The target is a DUF6883 domain-containing protein from Methylobacterium.

Target sequence: MTDPDAWPSRFHVTPAKVTAYLLNPSHRDGAAKCRFLAAFGFTPGDPDALMEALLDHARRPNFRGFLPGYRAIKLYFEGPFAARAGVDPQVRTVWQVDDADPSRTARFITLKPLPRPRP

Starting minibinder sequence: SMIKKLKKWIKANEKFLKAGKKGKISKVSFKSADAIIELLDEAGGDDAEEEKALLERALKGASKKEKAKAVEIFRGMKKSAKKLLKQYLAAQ

Predicted structure:
Amino acid sequence: MTDPDAWPSRFHVTPAKVTAYLLNPSHRDGAAKCRFLAAFGFTPGDPDALMEALLDHARRPNFRGFLPGYRAIKLYFEGPFAARAGVDPQVRTVWQVDDADPSRTARFITLKPLPRPRP
Amino acid sequence: SMIKKLKKWIKANEKFLKAGKKGKISKVSFKSADAIIELLDEAGGDDAEEEKALLERALKGASKKEKAKAVEIFRGMKKSAKKLLKQYLAAQ
């Protein structure tokens, strides 16, 4: 599936991506995502729960491919997101490894809700 | 397949860059840029939205400075895409 040399050594979620973006109802681009995540039990009072769910989503069964970036590669994952409430929604998470980063850390970039499959 | 997507993207990107070298970016068709826009939409995030906006301005005849910036960004992205393509082909 993937070339071992291209797979990141670790995955990391910068806390600001959770506290200032995804769980911030006033963020210009994140407010709709904040409402989405709240419907599945993720609240600003427990940002670690969201960070853990993001890291759990970035696993090989959900991996869909690499995409090119500017002096970087991106990885995207699609699959069920471990909800704290309700049925697990389908989401895409996108992560990036910068070429210049010797630690080969994939940092979280964004989450996008996906429509449910129709029969 | 990812190989097919990367080949299509690289081809579109090379056409854009060739036009940039000739000062003819505004003559690149919207259809030939679709593969680049599609890949940026799949990648998402603030950086991809900024790159998409810059591409669209360059196609509409933006300033010389903005066109040069678009060329530099998409050249760096083509390098990454070619590296990825080689890795996918080697894994077959």

Every structure and binding outcome here comes from computation, not experiment.

## Positions 42, 46 and 88

What happens with alanine in place of the binder's Glu42, leucine in place of Asp46 and phenylalanine in place of Tyr88? Computed binding goes down sharply, with no reliable placement on the target, so the starting design remains the parent, the best so far. Phenylalanine lacks the hydroxyl Tyr88 offers to the backbone of target Phe66, though any of the substitutions could be responsible.

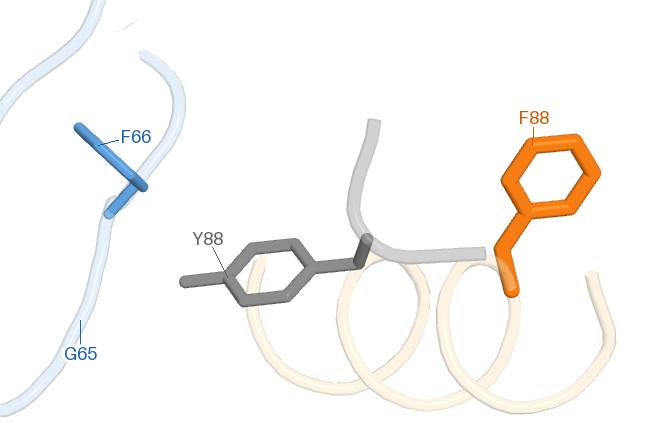
Phenylalanine (orange) in place of Tyr88 (gray), overlaid on the parent's pose, with target Gly65 and Phe66 (blue). Here and below, any dashes link polar atoms that lie close in one sampled model; the text goes by what most predictions agree on, which may be fewer bonds.

## Positions 77 and 88

What about tryptophan in place of Met77, again with phenylalanine in place of Tyr88? This mutant ranks far worse, and its position is uncertain. Met77 rests against target Gly69 and Tyr70, where tryptophan may be too bulky, but the missing hydroxyl at 88 is also a suspect.

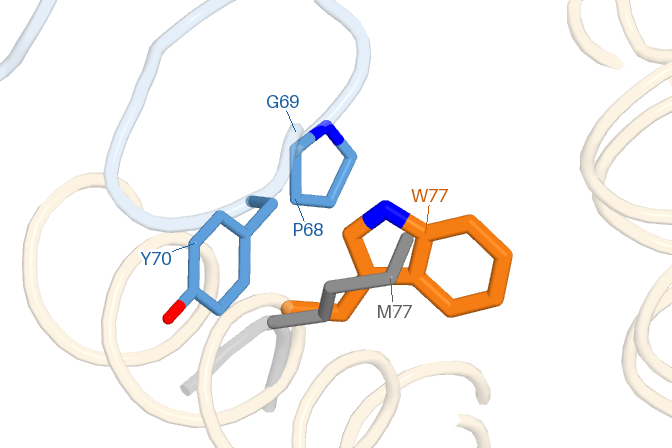
Tryptophan in place of Met77, beside target Pro68, Gly69 and Tyr70.

## Positions 2 and 80

Does tyrosine in place of Met2 help, together with methionine in place of Ser80? The mutant is much less likely to bind, by the model, and forms no convincing complex. Met2 only grazes the target, whereas Ser80 sits against target Pro68 and hydrogen-bonds to the backbone of Gly69 and Ala72. Methionine cannot reproduce those bonds and probably crowds the loop.

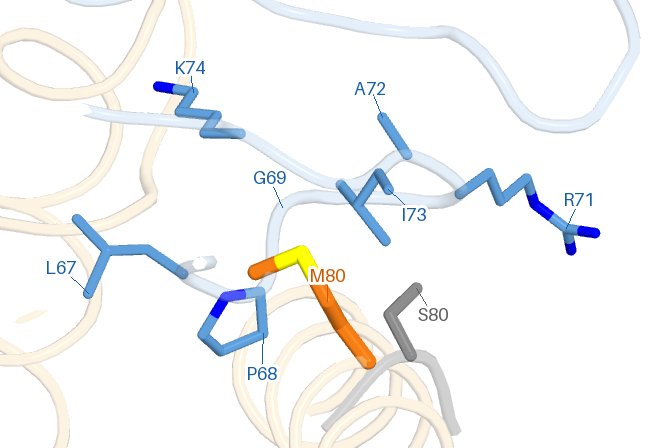
Methionine in place of Ser80, overlaid on the parent's pose near target Pro68, Gly69 and Ala72.

## Positions 46, 77 and 87

How do asparagine in place of Asp46, tyrosine in place of Met77 and leucine in place of Gln87 fare? Computed binding goes up, and this mutant becomes the parent.

Asn46 removes a negative charge near target Asp29, plausibly easing repulsion, although binder Glu49 now lies near that aspartate. On helix 4, Tyr77 keeps methionine's contacts with target Gly69 and Tyr70 and adds Pro68, while neighboring Gly76 gains a backbone hydrogen bond to target Arg71. Leu87 only brushes target Asp3, which glutamine packed against. The credit belongs to the three as a set.

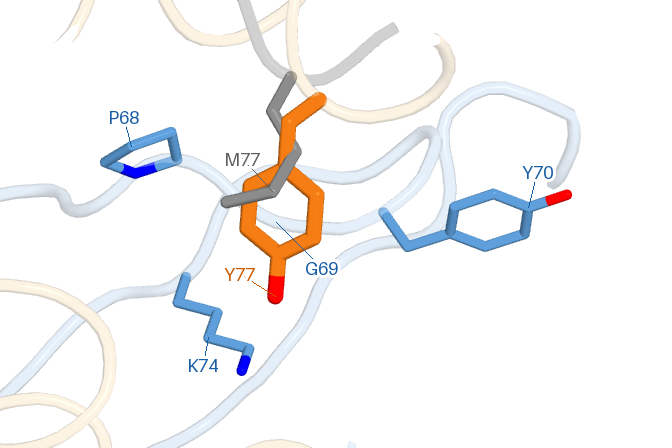
Tyrosine in place of Met77, with target Pro68, Gly69, Tyr70 and Lys74.

## Positions 51 and 83

What comes of phenylalanine in place of Glu51 and arginine in place of Lys83? The pair is predicted to boost binding, and both carry forward. Lys83 had no lasting contact, but arginine, with its broad, flat tip, lies against target Ile73. Phe51 has no consistent partner at this stage. Binder Trp9 and Ala43 also gain packing while Leu6 loses some, so the benefit may be partly indirect.

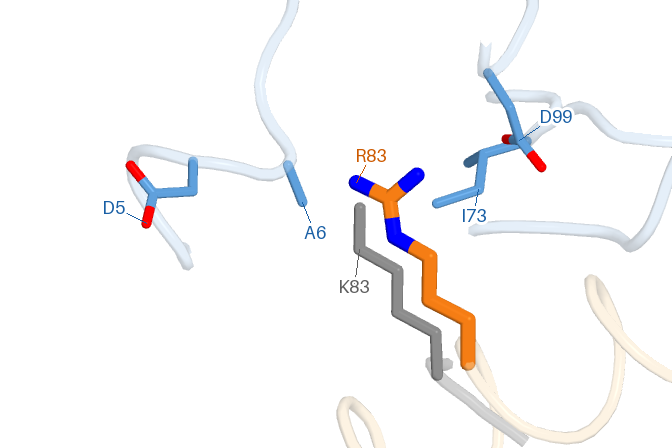
Arginine in place of Lys83, near target Ile73 and Asp99.

## Positions 72, 77 and 87

What if helix 4 has serine in place of Glu72, alanine in place of Tyr77 and phenylalanine in place of Leu87? It ranks far worse, with no dependable binding mode. Glu72 hydrogen-bonds to target Tyr70 and forms a salt bridge with Arg71, which neutral serine cannot replace. Alanine also removes the ring covering that loop, so several losses may add up.

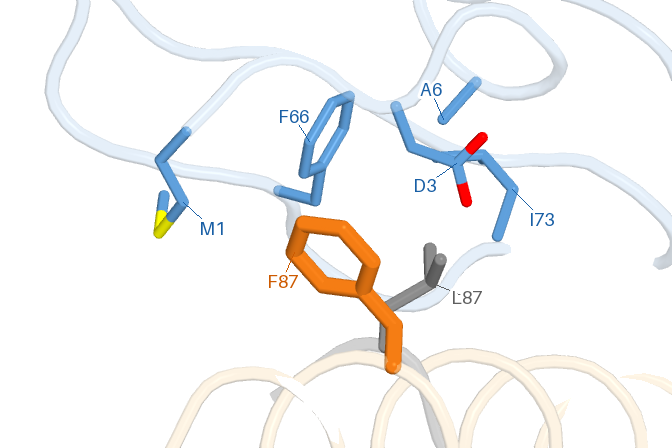
Phenylalanine in place of Leu87, near target Met1, Asp3 and Ala6.

## Positions 47, 72 and 75

How about asparagine in place of Asp47, aspartate in place of Glu72 and histidine in place of Arg75? Computed binding goes down steeply. Asp72 preserves glutamate's interactions, and Arg75 had little contact to lose. The likelier cause is Asn47, which gives up a salt bridge to target Lys74 along with packing and a hydrogen bond at target Tyr70.

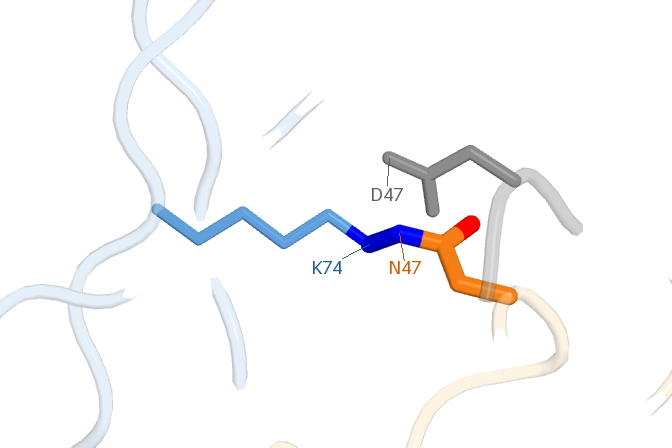
Asparagine in place of Asp47 beside target Lys74, with the parent overlaid on the mutant's pose.

## Positions 2, 39 and 48

Do valine in place of Met2, phenylalanine in place of Leu39 and tyrosine in place of Ala48 help? They are predicted to diminish binding greatly. Phe39 gains packing against target Leu67, but neither Val2 nor Tyr48 finds a partner. Meanwhile, binder Ala43 loses target Lys74 and binder Asp47 loses target Tyr70, which may outweigh the gain.

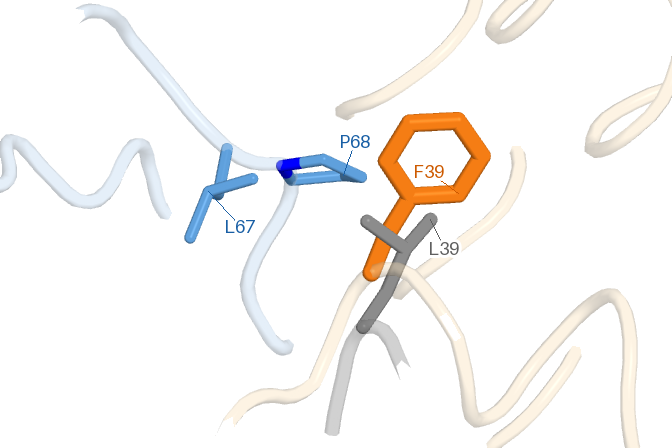
Phenylalanine in place of Leu39, beside target Leu67 and Pro68.

## Position 48

What does leucine in place of Ala48 do alone? The mutant ranks far worse. Alanine just reaches target Lys74, and leucine makes no stable contact. Binder Ala43 and Gly44 both lose their hold on that lysine, and Asp47 loses its hydrogen bond to target Tyr70. Extra bulk here seems to disturb the junction of helices 2 and 3, which would fit the tyrosine mutant too.

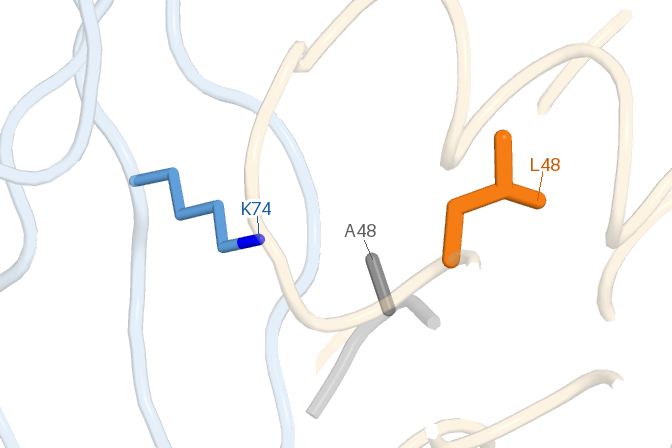
Leucine in place of Ala48, near target Lys74.

## Positions 73 and 77

What follows from methionine in place of the binder's Ile73 and glutamate in place of Tyr77? Binding becomes much less likely, by the model, with no clear docking position. Ile73 only skims target Tyr70, so suspicion falls on losing the more closely packed Tyr77.

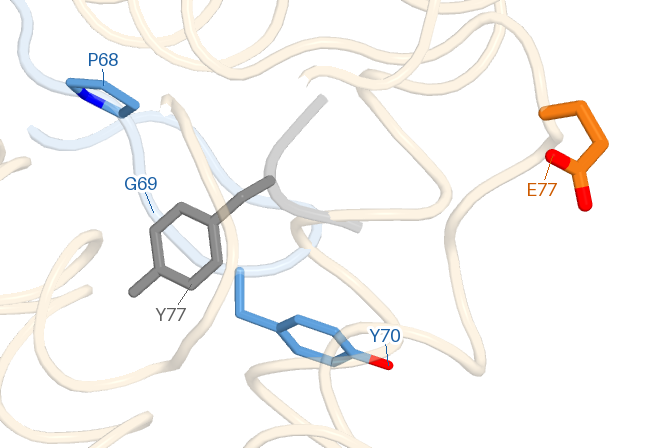
Glutamate in place of Tyr77 in the double mutant, overlaid on the parent's pose by target Pro68, Gly69 and Tyr70.

## Glutamate at 77

And glutamate in place of Tyr77 by itself? Computed binding again goes far down, and the complex is uncertain, so this substitution suffices. A charged carboxylate is probably a poor stand-in for a ring lying across target Pro68, Gly69 and Tyr70.

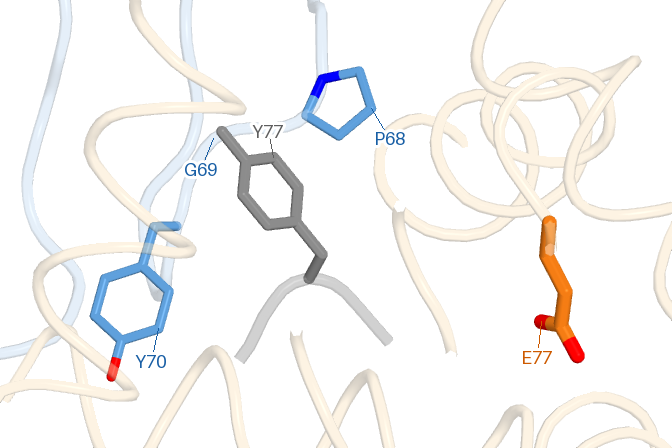
Glutamate alone in place of Tyr77, overlaid on the parent's pose by target Pro68, Gly69 and Tyr70.

## Alanine at 77

How does alanine in place of Tyr77 compare? It too ranks far worse than the parent and cannot be placed reliably. Alanine adds neither charge nor bulk, suggesting that the target loop needs the packing surface tyrosine supplies, and which the original methionine partly provided.

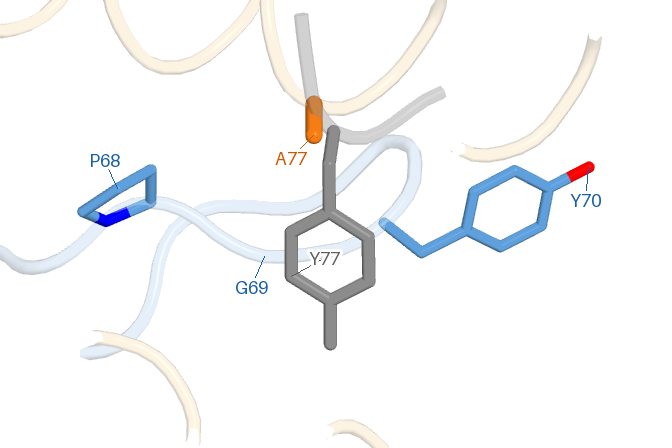
Alanine in place of Tyr77, with target Pro68, Gly69 and Tyr70.

## Position 42

What is the effect of arginine in place of Glu42? It is predicted to diminish binding sharply. Arginine keeps the contact with target Leu67 and adds packing against Tyr76 and a backbone hydrogen bond to Arg92, so its own contacts do not explain the result. The cost may lie nearby, where binder Gly44 and Asp47 lose hydrogen bonds to target Lys74 and Tyr70, respectively.

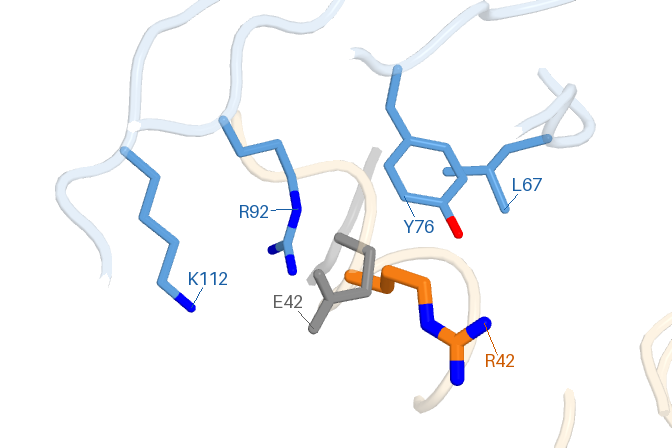
Arginine in place of Glu42, among target Leu67, Tyr76, Arg92 and Lys112.

## Positions 79 and 83

Does helix 4 benefit from tryptophan in place of Lys79 and leucine in place of Arg83? The mutant is far less likely to bind, by the model, and has no well-defined placement. Lys79 has no regular partner, while Arg83 leans on target Ile73. Shorter, uncharged leucine may not fill that role, though tryptophan could also interfere.

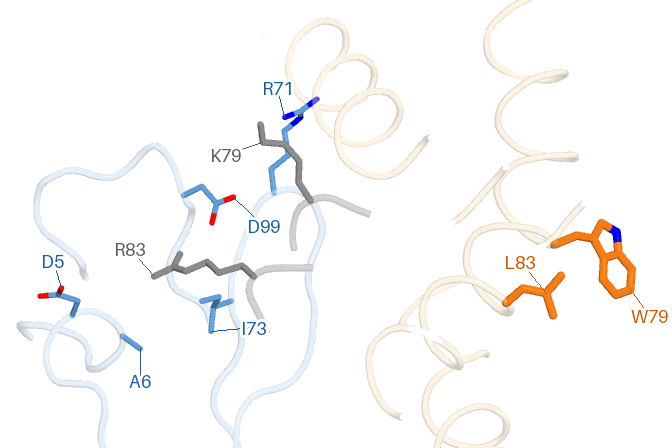
Leucine in place of Arg83 and tryptophan in place of Lys79, overlaid on the parent's pose near target Arg71, Ile73 and Asp99.

## Positions 43, 83 and 84

What about leucine in place of both Ala43 and Arg83, plus tyrosine in place of Leu84? Computed binding goes down heavily, leaving no trustworthy complex. Ala43 fits against target Leu67 and Lys74, and Leu84 nestles among target Phe66, Leu67, Pro68 and Ile73. Larger residues may overfill either site, and the loss of Arg83 may contribute.

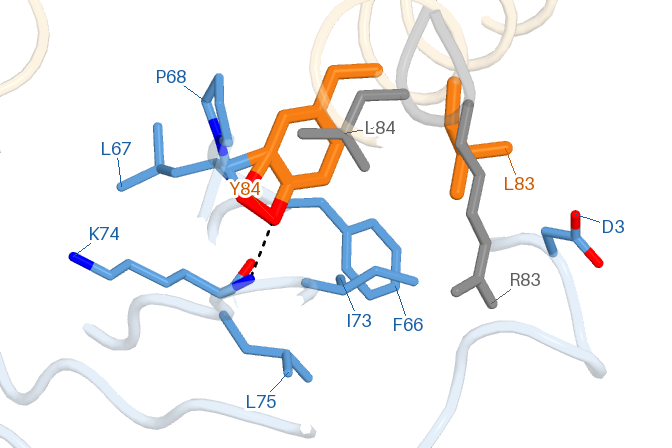
Tyrosine in place of Leu84 and leucine in place of Arg83, near target Phe66, Leu67, Pro68 and Ile73.

## Position 13

Does phenylalanine in place of Asn13 make a difference? The mutant ranks better and becomes the parent. Neither residue at this helix 1 position holds a target contact, so the effect appears indirect, perhaps through the binder's internal packing. Binder Leu6 regains target Pro68, and Trp9 and Leu39 pick up target Leu67, although Ala43 and Asp47 give up some contacts.

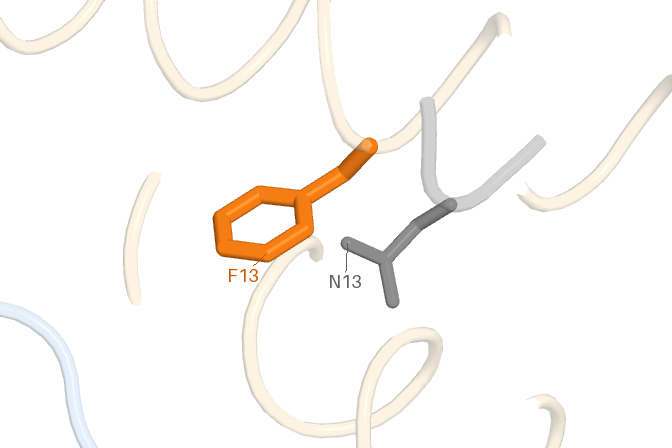
Phenylalanine in place of Asn13, with no target residue near enough to show.

## Positions 42, 45 and 83

How do aspartate in place of both Glu42 and Gly45, and glutamate in place of Arg83, perform? They rank far worse, with no credible bound arrangement. In this parent, Arg83 forms a salt bridge with target Asp99, which glutamate would be expected to repel. Replacing flexible Gly45 may also strain the binder's loop, but the effects cannot be separated.

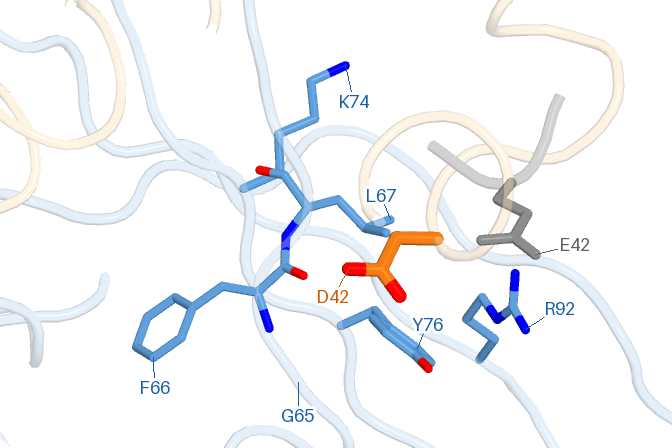
Aspartate in place of Glu42, overlaid on the parent's pose near target Leu67, Tyr76 and Arg92.

## What the predictions favor

The best design overall is the Phe13 mutant, which also carries Asn46, Phe51, Tyr77, Arg83 and Leu87. It ranks far better than the start, with a confidently predicted interface.

Final sequence: SMIKKLKKWIKAFEKFLKAGKKGKISKVSFKSADAIIELLDEAGGNDAEEFKALLERALKGASKKEKAKAVEIFRGYKKSAKRLLKLYLAAQ

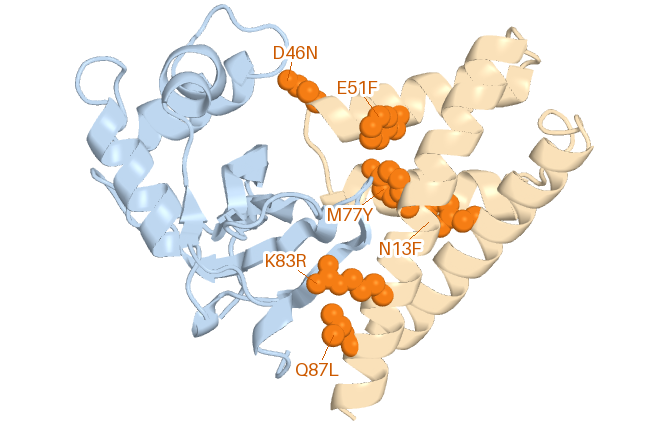
The final complex, with the target pale blue, the binder pale orange and side chains that differ from the start as orange spheres.

The predictions favor a binder that closely covers the target from Phe66 to Lys74. The clearest requirement is a broad, uncharged side chain at binder position 77, where tyrosine spans target Pro68 to Tyr70. The modelled contacts also support a small hydrogen-bonding serine at 80, leucine at 84 and tyrosine at 88, though none was changed alone. Around these, hydrophobic Leu6, Trp9 and Leu39 cover target Leu67 and Pro68, Phe51 now meets target Tyr70, and Phe13 seems to help indirectly.

At the edges, the model favors complementary charges: binder Asp47 with target Lys74, an acid at 72 with target Arg71, and Arg83 with target Asp99, plus a neutral residue at 46 near target Asp29. It disfavors alanine or glutamate at 77, bulk at 48 and arginine at 42. Less certainly, it also argues against enlarging the closely fitted residues at 43, 80 and 84.